Scientist: The target is a HEPN domain-containing protein from Thermoplasmata, possibly just one domain of it: MVEKKATSYSVEDAIKIADEIMKLGKDKKYNLGAFIHGLIFAQEYAIYSYKVPQQQIAIIKRDCHKYFKNINNQKKP

The starting binder is a nanobody: DVQLVESGGGLVQPGGSLRLSCAASESTVSDYAMAWYRQGPGEQRELVAVILTLGHTLYADSVKGRFTISRDNAKNMVYLLMSNLRPEDTAVYYCNRLKGEPWGQGTQVTVSS

Folding the sequences together gives this model.
């Protein structure tokens, strides 16, 4: 069996990148609203620039929502 | 690079609790996403819990509701509070930056009757 890994990434890679971006925003002390709006602009710009298919975007968003659901569970007694 | 030393493992009965500790040598843990991983016998190392730079936490489905990752930036420490332990939680537990290297020796957790 031949395994093809040259261009793949893991969800951990994406989480690390997202955390680095959030740290940048904290370190630069951006206004929170401007930062969130800027992140959405950057997402749209990347989608346009790299011609990302809508179906792939939908899959990625679903995966991201799954991970963020875990945040609320740590508050249970 | 930062040295990370895991401790707090041991033998515990099912349903028991343990708190693992991770001491960082020279860097602050506040600058990076920090994570706990585990590796059972003959298995690949898997991500268990993450604490992000801004304090949000993420957990593997298998440990949600039972494990809590936390951090003390003043002490350069990361913790994993494990509750309601099960035999399948038996593994060597490692602390690292998310996607970080190298790995420490880890700390053994064994859950057995």
């Amino acid at each position: 069996m031949v395994e093809k890994k040259a261009t793949s990434y893991s969800v951990e890679d994406a989480i690390k990148i997202a955390d680095e971006i959030m740290k940048l925003g904290k370190d630069k002390k951006y206004n929170l609203g401007a930062f969130i709006h800027g992140l959405i602009f950057a997402q749209e710009y990347a989608i346009y620039s790299y011609k990302v298919p809508q179906q792939q975007i939908a899959i990625i968003k679903r995966d991201c929502h799954k991970y963020f659901k875990n945040i609320n569970n740590q508050k249970k007694p | 690079d930062v040295q990370l030393v895991e401790s707090g493992g041991g033998l515990v009965q099912p349903g028991g609790s343990l708190r693992l500790s991770c001491a960082a040598s020279e860097s602050t843990v506040s600058d990076y996403a920090m994570a706990w991983y585990r590796q059972g016998p003959g298995e690949q190392r898997e991500l268990v819990a993450v604490i992000l730079t801004l304090g949000h936490t993420l957990y593997a489905d298998s440990v949600k509701g039972r494990f809590t990752i936390s951090r003390d930036n003043a002490k350069n420490m990361v913790y994993l509070l494990m509750s309601n332990l099960r035999p399948e939680d038996t593994a060597v537990y490692y602390c690292n930056r998310l996607k970080g290297e190298p790995w420490g020796q880890g700390t053994q957790v064994t859950v057995s009757s």

Where does it sit?

Colleague: Mainly along the target helix from Glu12 to Lys26, with further contacts at Asn70, Ile71 and Gln74. All three CDRs and some framework residues take part. Numbering is sequential along each chain, not by an antibody scheme. The structures and binding effects, however plausible, are computed rather than measured. Each step is compared with the reference, the best design so far.

Scientist: What about valine 50 to asparagine in CDR2? The valine has no steady target contact.

Colleague: Predicted binding is reduced, and no reliable pose emerges. The contacts don't explain why.

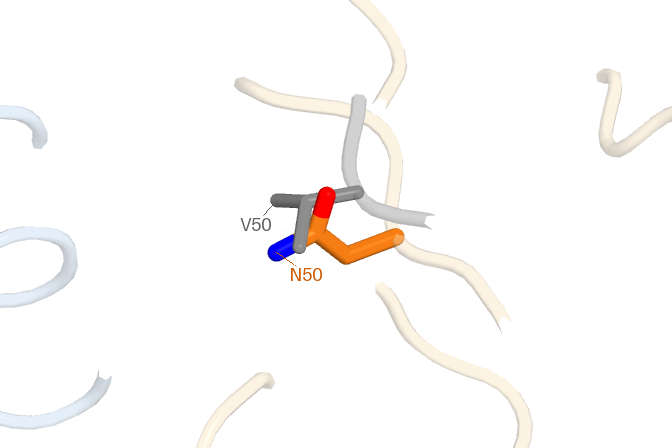
Valine 50 to asparagine, with no target residue near enough to draw; close-ups show old side chains gray, new ones orange and target residues blue. Throughout, dashed lines are the polar contacts of just the one model drawn; the description keeps to bonds found in a majority of the models.

Scientist: Nearby, Leu52 rests against the target's Asp19. Leucine 52 to isoleucine?

Colleague: That reduces predicted binding and leaves the pose uncertain. Both are hydrophobic, so isoleucine's earlier branching may be the problem.

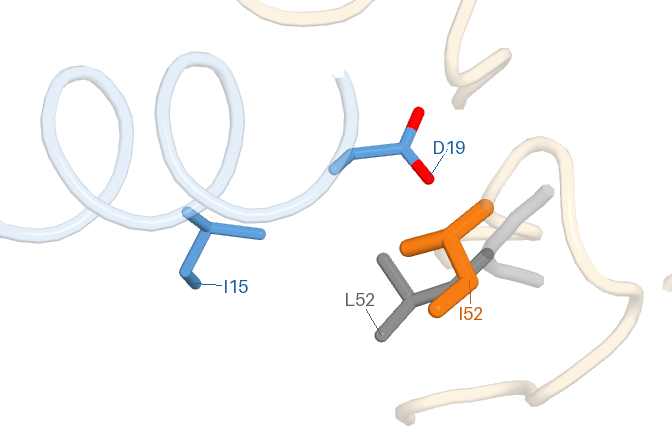
Leucine 52 to isoleucine, beside target Ile15 and Asp19.

Scientist: In CDR3, Lys99 lies against the target's Glu12, Asp13 and Lys16, forming a salt bridge with Asp13. Lysine 99 to histidine?

Colleague: Predicted binding is reduced, with no dependable pose. Shorter and mostly neutral, histidine probably cannot replace that charge pair.

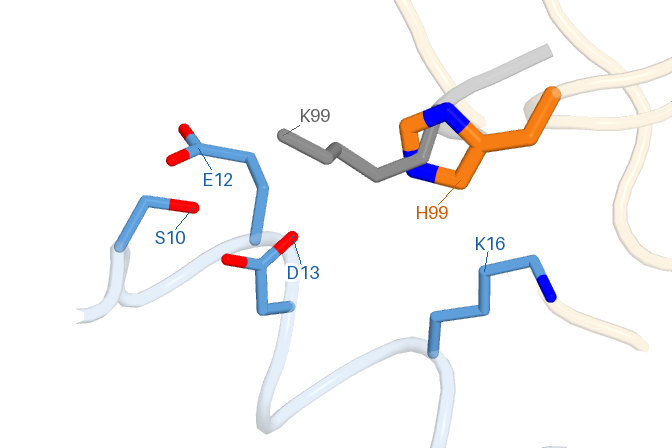
Lysine 99 to histidine, near target Glu12, Asp13 and Lys16.

Scientist: Take valine 29 to isoleucine, leucine 52 to alanine and threonine 53 to serine together. Val29, in CDR1, has no steady contact. Leu52 and CDR2's Thr53 both meet the target's Asp19, the threonine through hydrogen bonds, and Thr53 also touches target Lys23.

Colleague: The trio reduces predicted binding, and the placement is unclear. Alanine may leave a gap, but no swap is isolated.

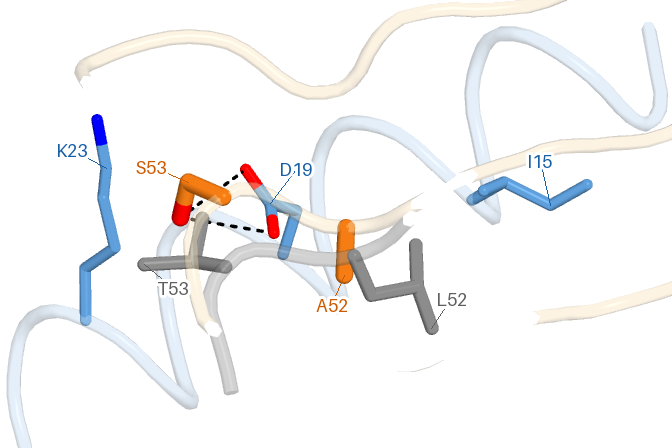
Threonine 53 to serine and leucine 52 to alanine, with target Ile15, Asp19 and Lys23.

Scientist: And aspartate 31 to tyrosine, leucine 52 to histidine and lysine 99 to histidine? Asp31, in CDR1, touches the target's Lys23; the others hold the Asp19 contact and the salt bridge.

Colleague: Predicted binding is reduced, without a trustworthy pose. His99 is unfavorable alone, so this says little about the other two.

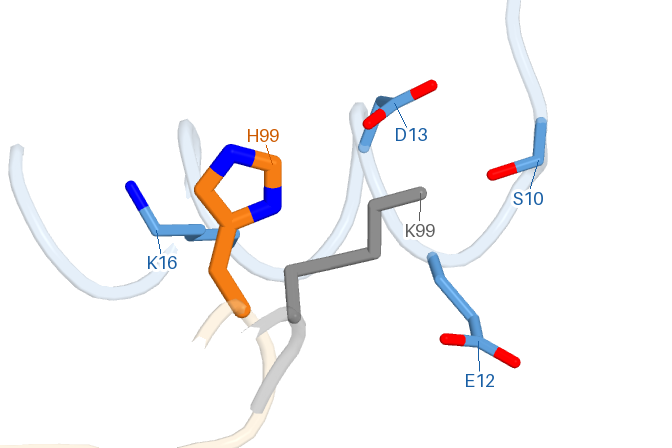
Lysine 99 to histidine, overlaid on the reference pose near target Glu12, Asp13 and Lys16.

Scientist: What does threonine 53 to serine do alone, given its contacts with target Asp19 and Lys23?

Colleague: Predicted binding is essentially unchanged, so threonine stays. Serine loses the Lys23 contact but keeps both backbone and side-chain hydrogen bonds to Asp19. The hydroxyl seems to matter more than the methyl.

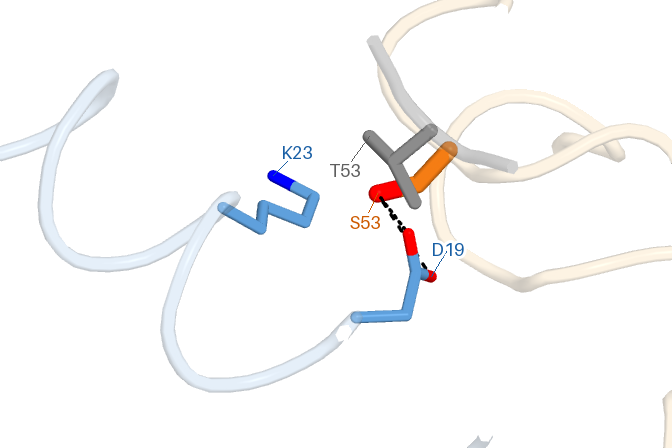
Threonine 53 to serine, beside target Asp19 and Lys23.

Scientist: Consider tyrosine 32 to arginine in CDR1, with leucine 58 to aspartate and tyrosine 59 to histidine in CDR2. On the target, Tyr32 grazes Asp19, Leu58 covers Ile15 and Ile71, and Tyr59 brushes Asn70 and Gln74.

Colleague: They reduce predicted binding and give no clear pose. A charge against two isoleucines is a plausible cause, though the others may contribute.

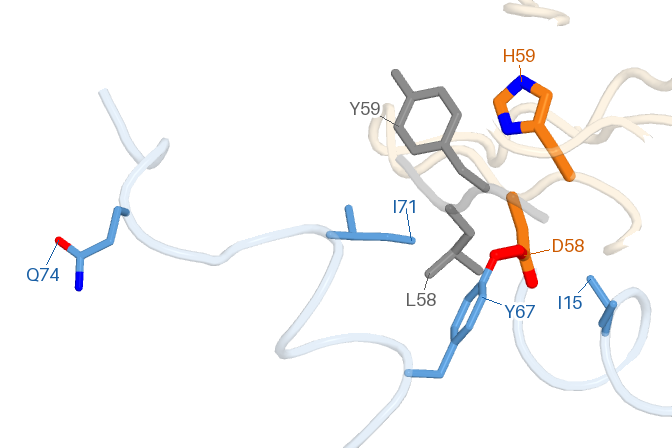
Leucine 58 to aspartate and tyrosine 59 to histidine, near target Ile15, Tyr67, Ile71 and Gln74.

Scientist: How about leucine 52 to tyrosine, threonine 53 to phenylalanine and leucine 98 to glutamate? The first two meet the target's Asp19, while Leu98, in CDR3, sits against its Glu12, Ile15 and Lys16.

Colleague: Predicted binding is reduced, and the pose is unresolved. Phenylalanine lacks the hydroxyl, and glutamate may repel Glu12; either could be responsible.

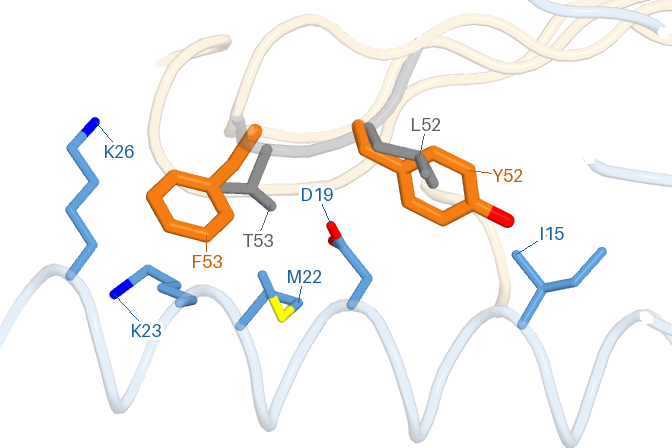
Threonine 53 to phenylalanine and leucine 52 to tyrosine, overlaid on the reference pose near target Asp19, Met22 and Lys23.

Scientist: Back to Asp31, against the target's Lys23: aspartate 31 to serine?

Colleague: That leaves predicted binding about unchanged, and aspartate stays. Serine only skims Lys23, suggesting this contact contributes little.

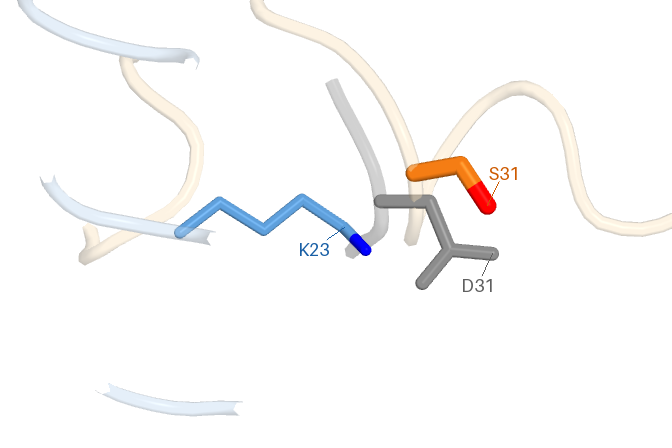
Aspartate 31 to serine, beside target Lys23.

Scientist: Now tyrosine 32 to phenylalanine, leucine 54 to alanine and leucine 98 to phenylalanine. On the target, Tyr32 grazes Asp19, CDR2's Leu54 leans on Met22 and Lys26, and Leu98 meets Glu12, Ile15 and Lys16.

Colleague: Predicted binding is reduced, with no convincing placement. Lost packing at 54 or crowding at 98 might explain it.

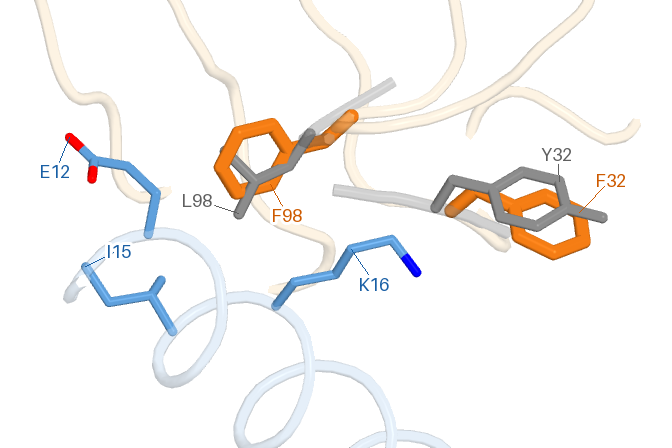
Leucine 98 to phenylalanine and tyrosine 32 to phenylalanine, with target Glu12, Ile15 and Lys16.

Scientist: What of threonine 53 to serine, leucine 54 to tyrosine and lysine 99 to arginine? Their main target partners are Asp19, Met22 and Asp13, respectively.

Colleague: The combination reduces predicted binding and yields no firm pose. Serine is tolerated alone, so suspicion falls on the larger tyrosine or arginine, even though arginine keeps the charge.

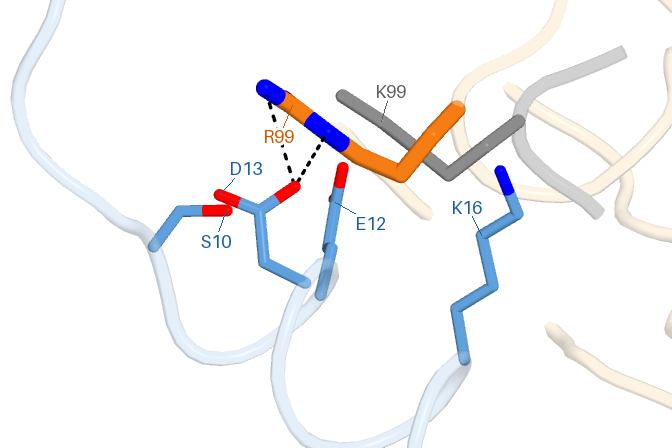
Lysine 99 to arginine, near target Glu12, Asp13 and Lys16.

Scientist: And leucine 98 to tryptophan alone, where leucine meets target Glu12, Ile15 and Lys16?

Colleague: Predicted binding is reduced, again without a reliable pose. The ring is probably too bulky against this stretch of helix.

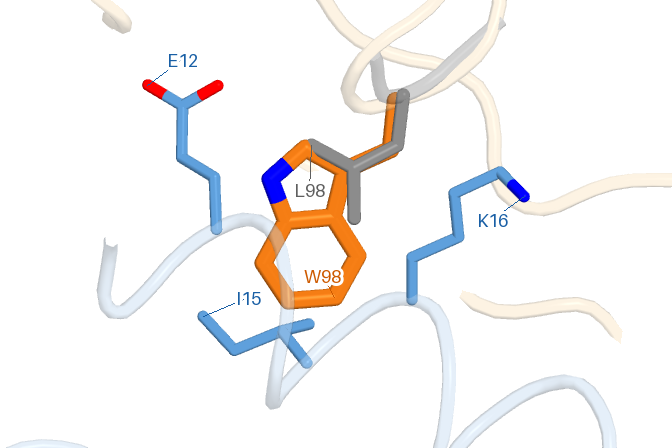
Leucine 98 to tryptophan, overlaid on the reference pose near target Glu12, Ile15 and Lys16.

Scientist: Take valine 50 to asparagine, leucine 52 to tryptophan and leucine 58 to tryptophan. Val50 has no steady contact, Leu52 touches the target's Asp19, and Leu58 its Ile15 and Ile71.

Colleague: Predicted binding is improved, and this becomes the reference. Trp52 spreads across the target's Ile15, Ala18, Asp19, Tyr67, Phe68 and Ile71. Both it and Asn50 hydrogen-bond to Tyr67. Trp58 lies against Tyr67 and Asn70 and bonds to the Tyr67 backbone. Elsewhere, the binder's His56 gains contact with Ile71, and its Asp61 bonds to Asn70.

The broad rings likely cover a largely hydrophobic patch spanning two helical segments, while also donating hydrogen bonds. Asn50 is unfavorable alone, so it may need these neighbors, but no single swap can take the credit.

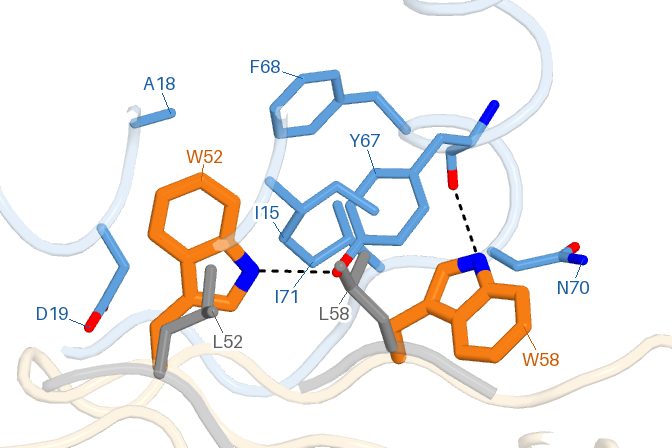
Leucine 52 to tryptophan and leucine 58 to tryptophan, among target Ile15, Asp19, Tyr67, Phe68, Asn70 and Ile71.

Scientist: In this reference, CDR2's Thr57 bonds to the backbone of target Asn72 through both its backbone and its side chain. Threonine 57 to asparagine?

Colleague: Predicted binding is practically unchanged, so threonine remains. Only the bond between backbones survives, and that apparently suffices.

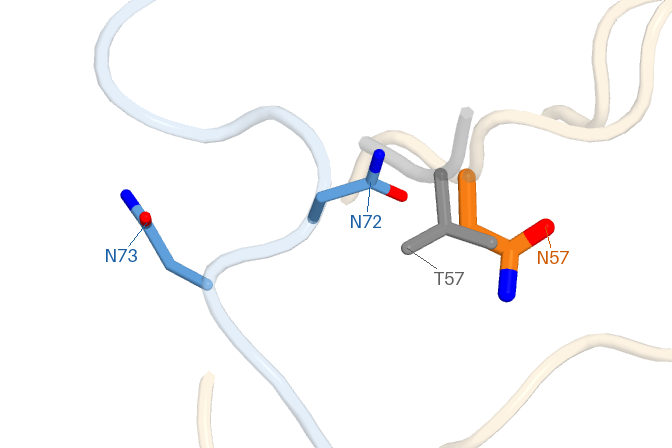
Threonine 57 to asparagine, beside target Asn72 and Asn73.

Scientist: Leu98 now touches the target's Ile15 and Lys16. Leucine 98 to isoleucine?

Colleague: This improves predicted binding and joins the reference. Isoleucine keeps Lys16 and trades Ile15 for Glu12. Its shape may fit the helix better, though the contacts alone don't establish why.

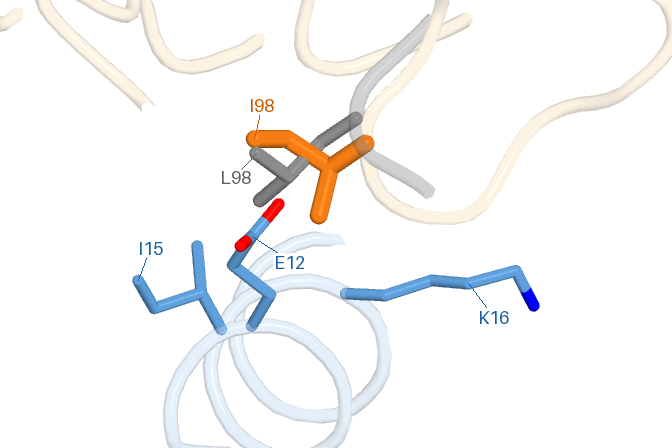
Leucine 98 to isoleucine, with target Glu12, Ile15 and Lys16.

Scientist: Next come histidine 56 to tyrosine, tyrosine 59 to threonine and lysine 99 to histidine. CDR2's His56 touches target Ile71 and bonds to Asn73, Tyr59's backbone bonds to Asn70, and Lys99 holds its salt bridge.

Colleague: Predicted binding is greatly reduced. Tyr56 touches Ile71, Asn72 and Asn73 but loses the hydrogen bond, while Thr59 keeps the backbone bond. His99 hydrogen-bonds to Asp13 but gives up the salt bridge and the Glu12 and Lys16 contacts. Given its earlier result alone, His99 probably explains part of the loss.

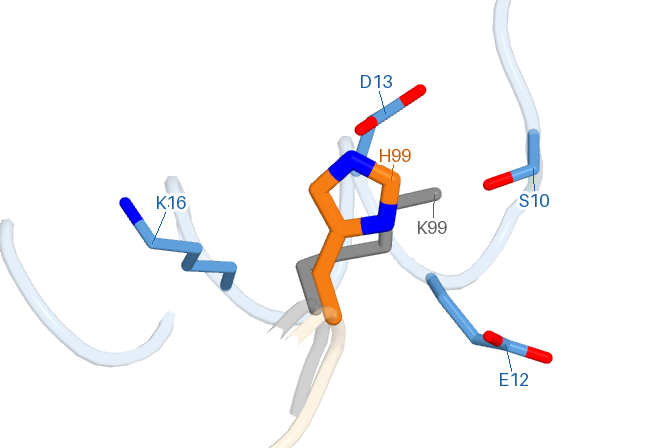
Lysine 99 to histidine, near target Glu12, Asp13 and Lys16.

Scientist: And tyrosine 59 to tryptophan, where the tyrosine's backbone bonds to target Asn70?

Colleague: Predicted binding is improved, and the swap is kept. Trp59 retains that bond, adds one between backbones with Asn70, and rests against Asn70 and Asn72. The larger ring may steady CDR2 where the target helix gives way to a loop.

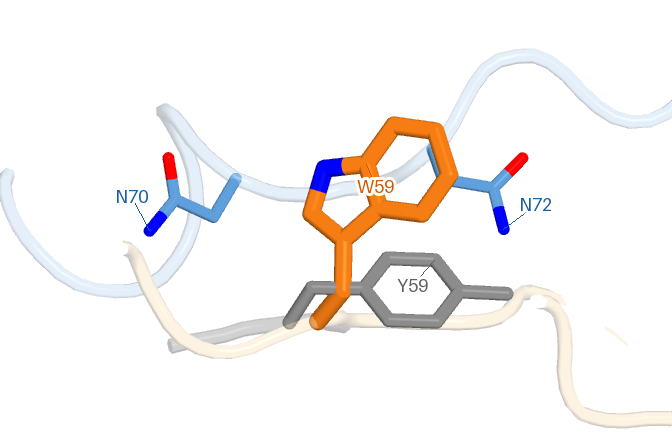
Tyrosine 59 to tryptophan, beside target Asn70 and Asn72.

Scientist: Which design is best overall?

Colleague: The one carrying Asn50, Trp52, Trp58, Trp59 and Ile98: DVQLVESGGGLVQPGGSLRLSCAASESTVSDYAMAWYRQGPGEQRELVANIWTLGHTWWADSVKGRFTISRDNAKNMVYLLMSNLRPEDTAVYYCNRIKGEPWGQGTQVTVSS

Its predicted binding is greatly improved over the start, although the modelled interface is only moderately confident.

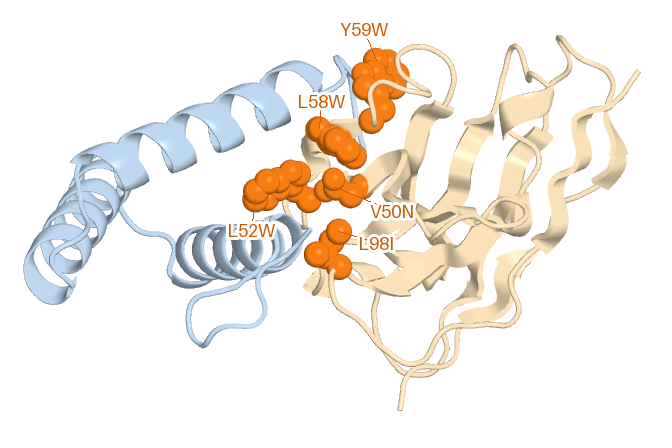
The final complex, with the target pale blue, the binder pale orange and the changed side chains as orange spheres.

Scientist: So what does this target want from a binder?

Colleague: The predictions favor tryptophans at binder positions 52 and 58, together with Asn50, around the target's Tyr67, and another tryptophan at 59 against Asn70 and Asn72. Along the Glu12 to Lys26 helix, they favor a small hydroxyl side chain at 53 for Asp19, isoleucine at 98 and lysine at 99 for Asp13. The binder's Ala33, Tyr37 and Leu54 also hold that helix throughout, while positions 31 and 57 tolerate the polar swaps tried.

They disfavor histidine at 99, tryptophan at 98, isoleucine at 52 and Asn50 alone. Aspartate at 58, glutamate at 98 and replacements for Leu54 are also suspect, but appear only in combinations.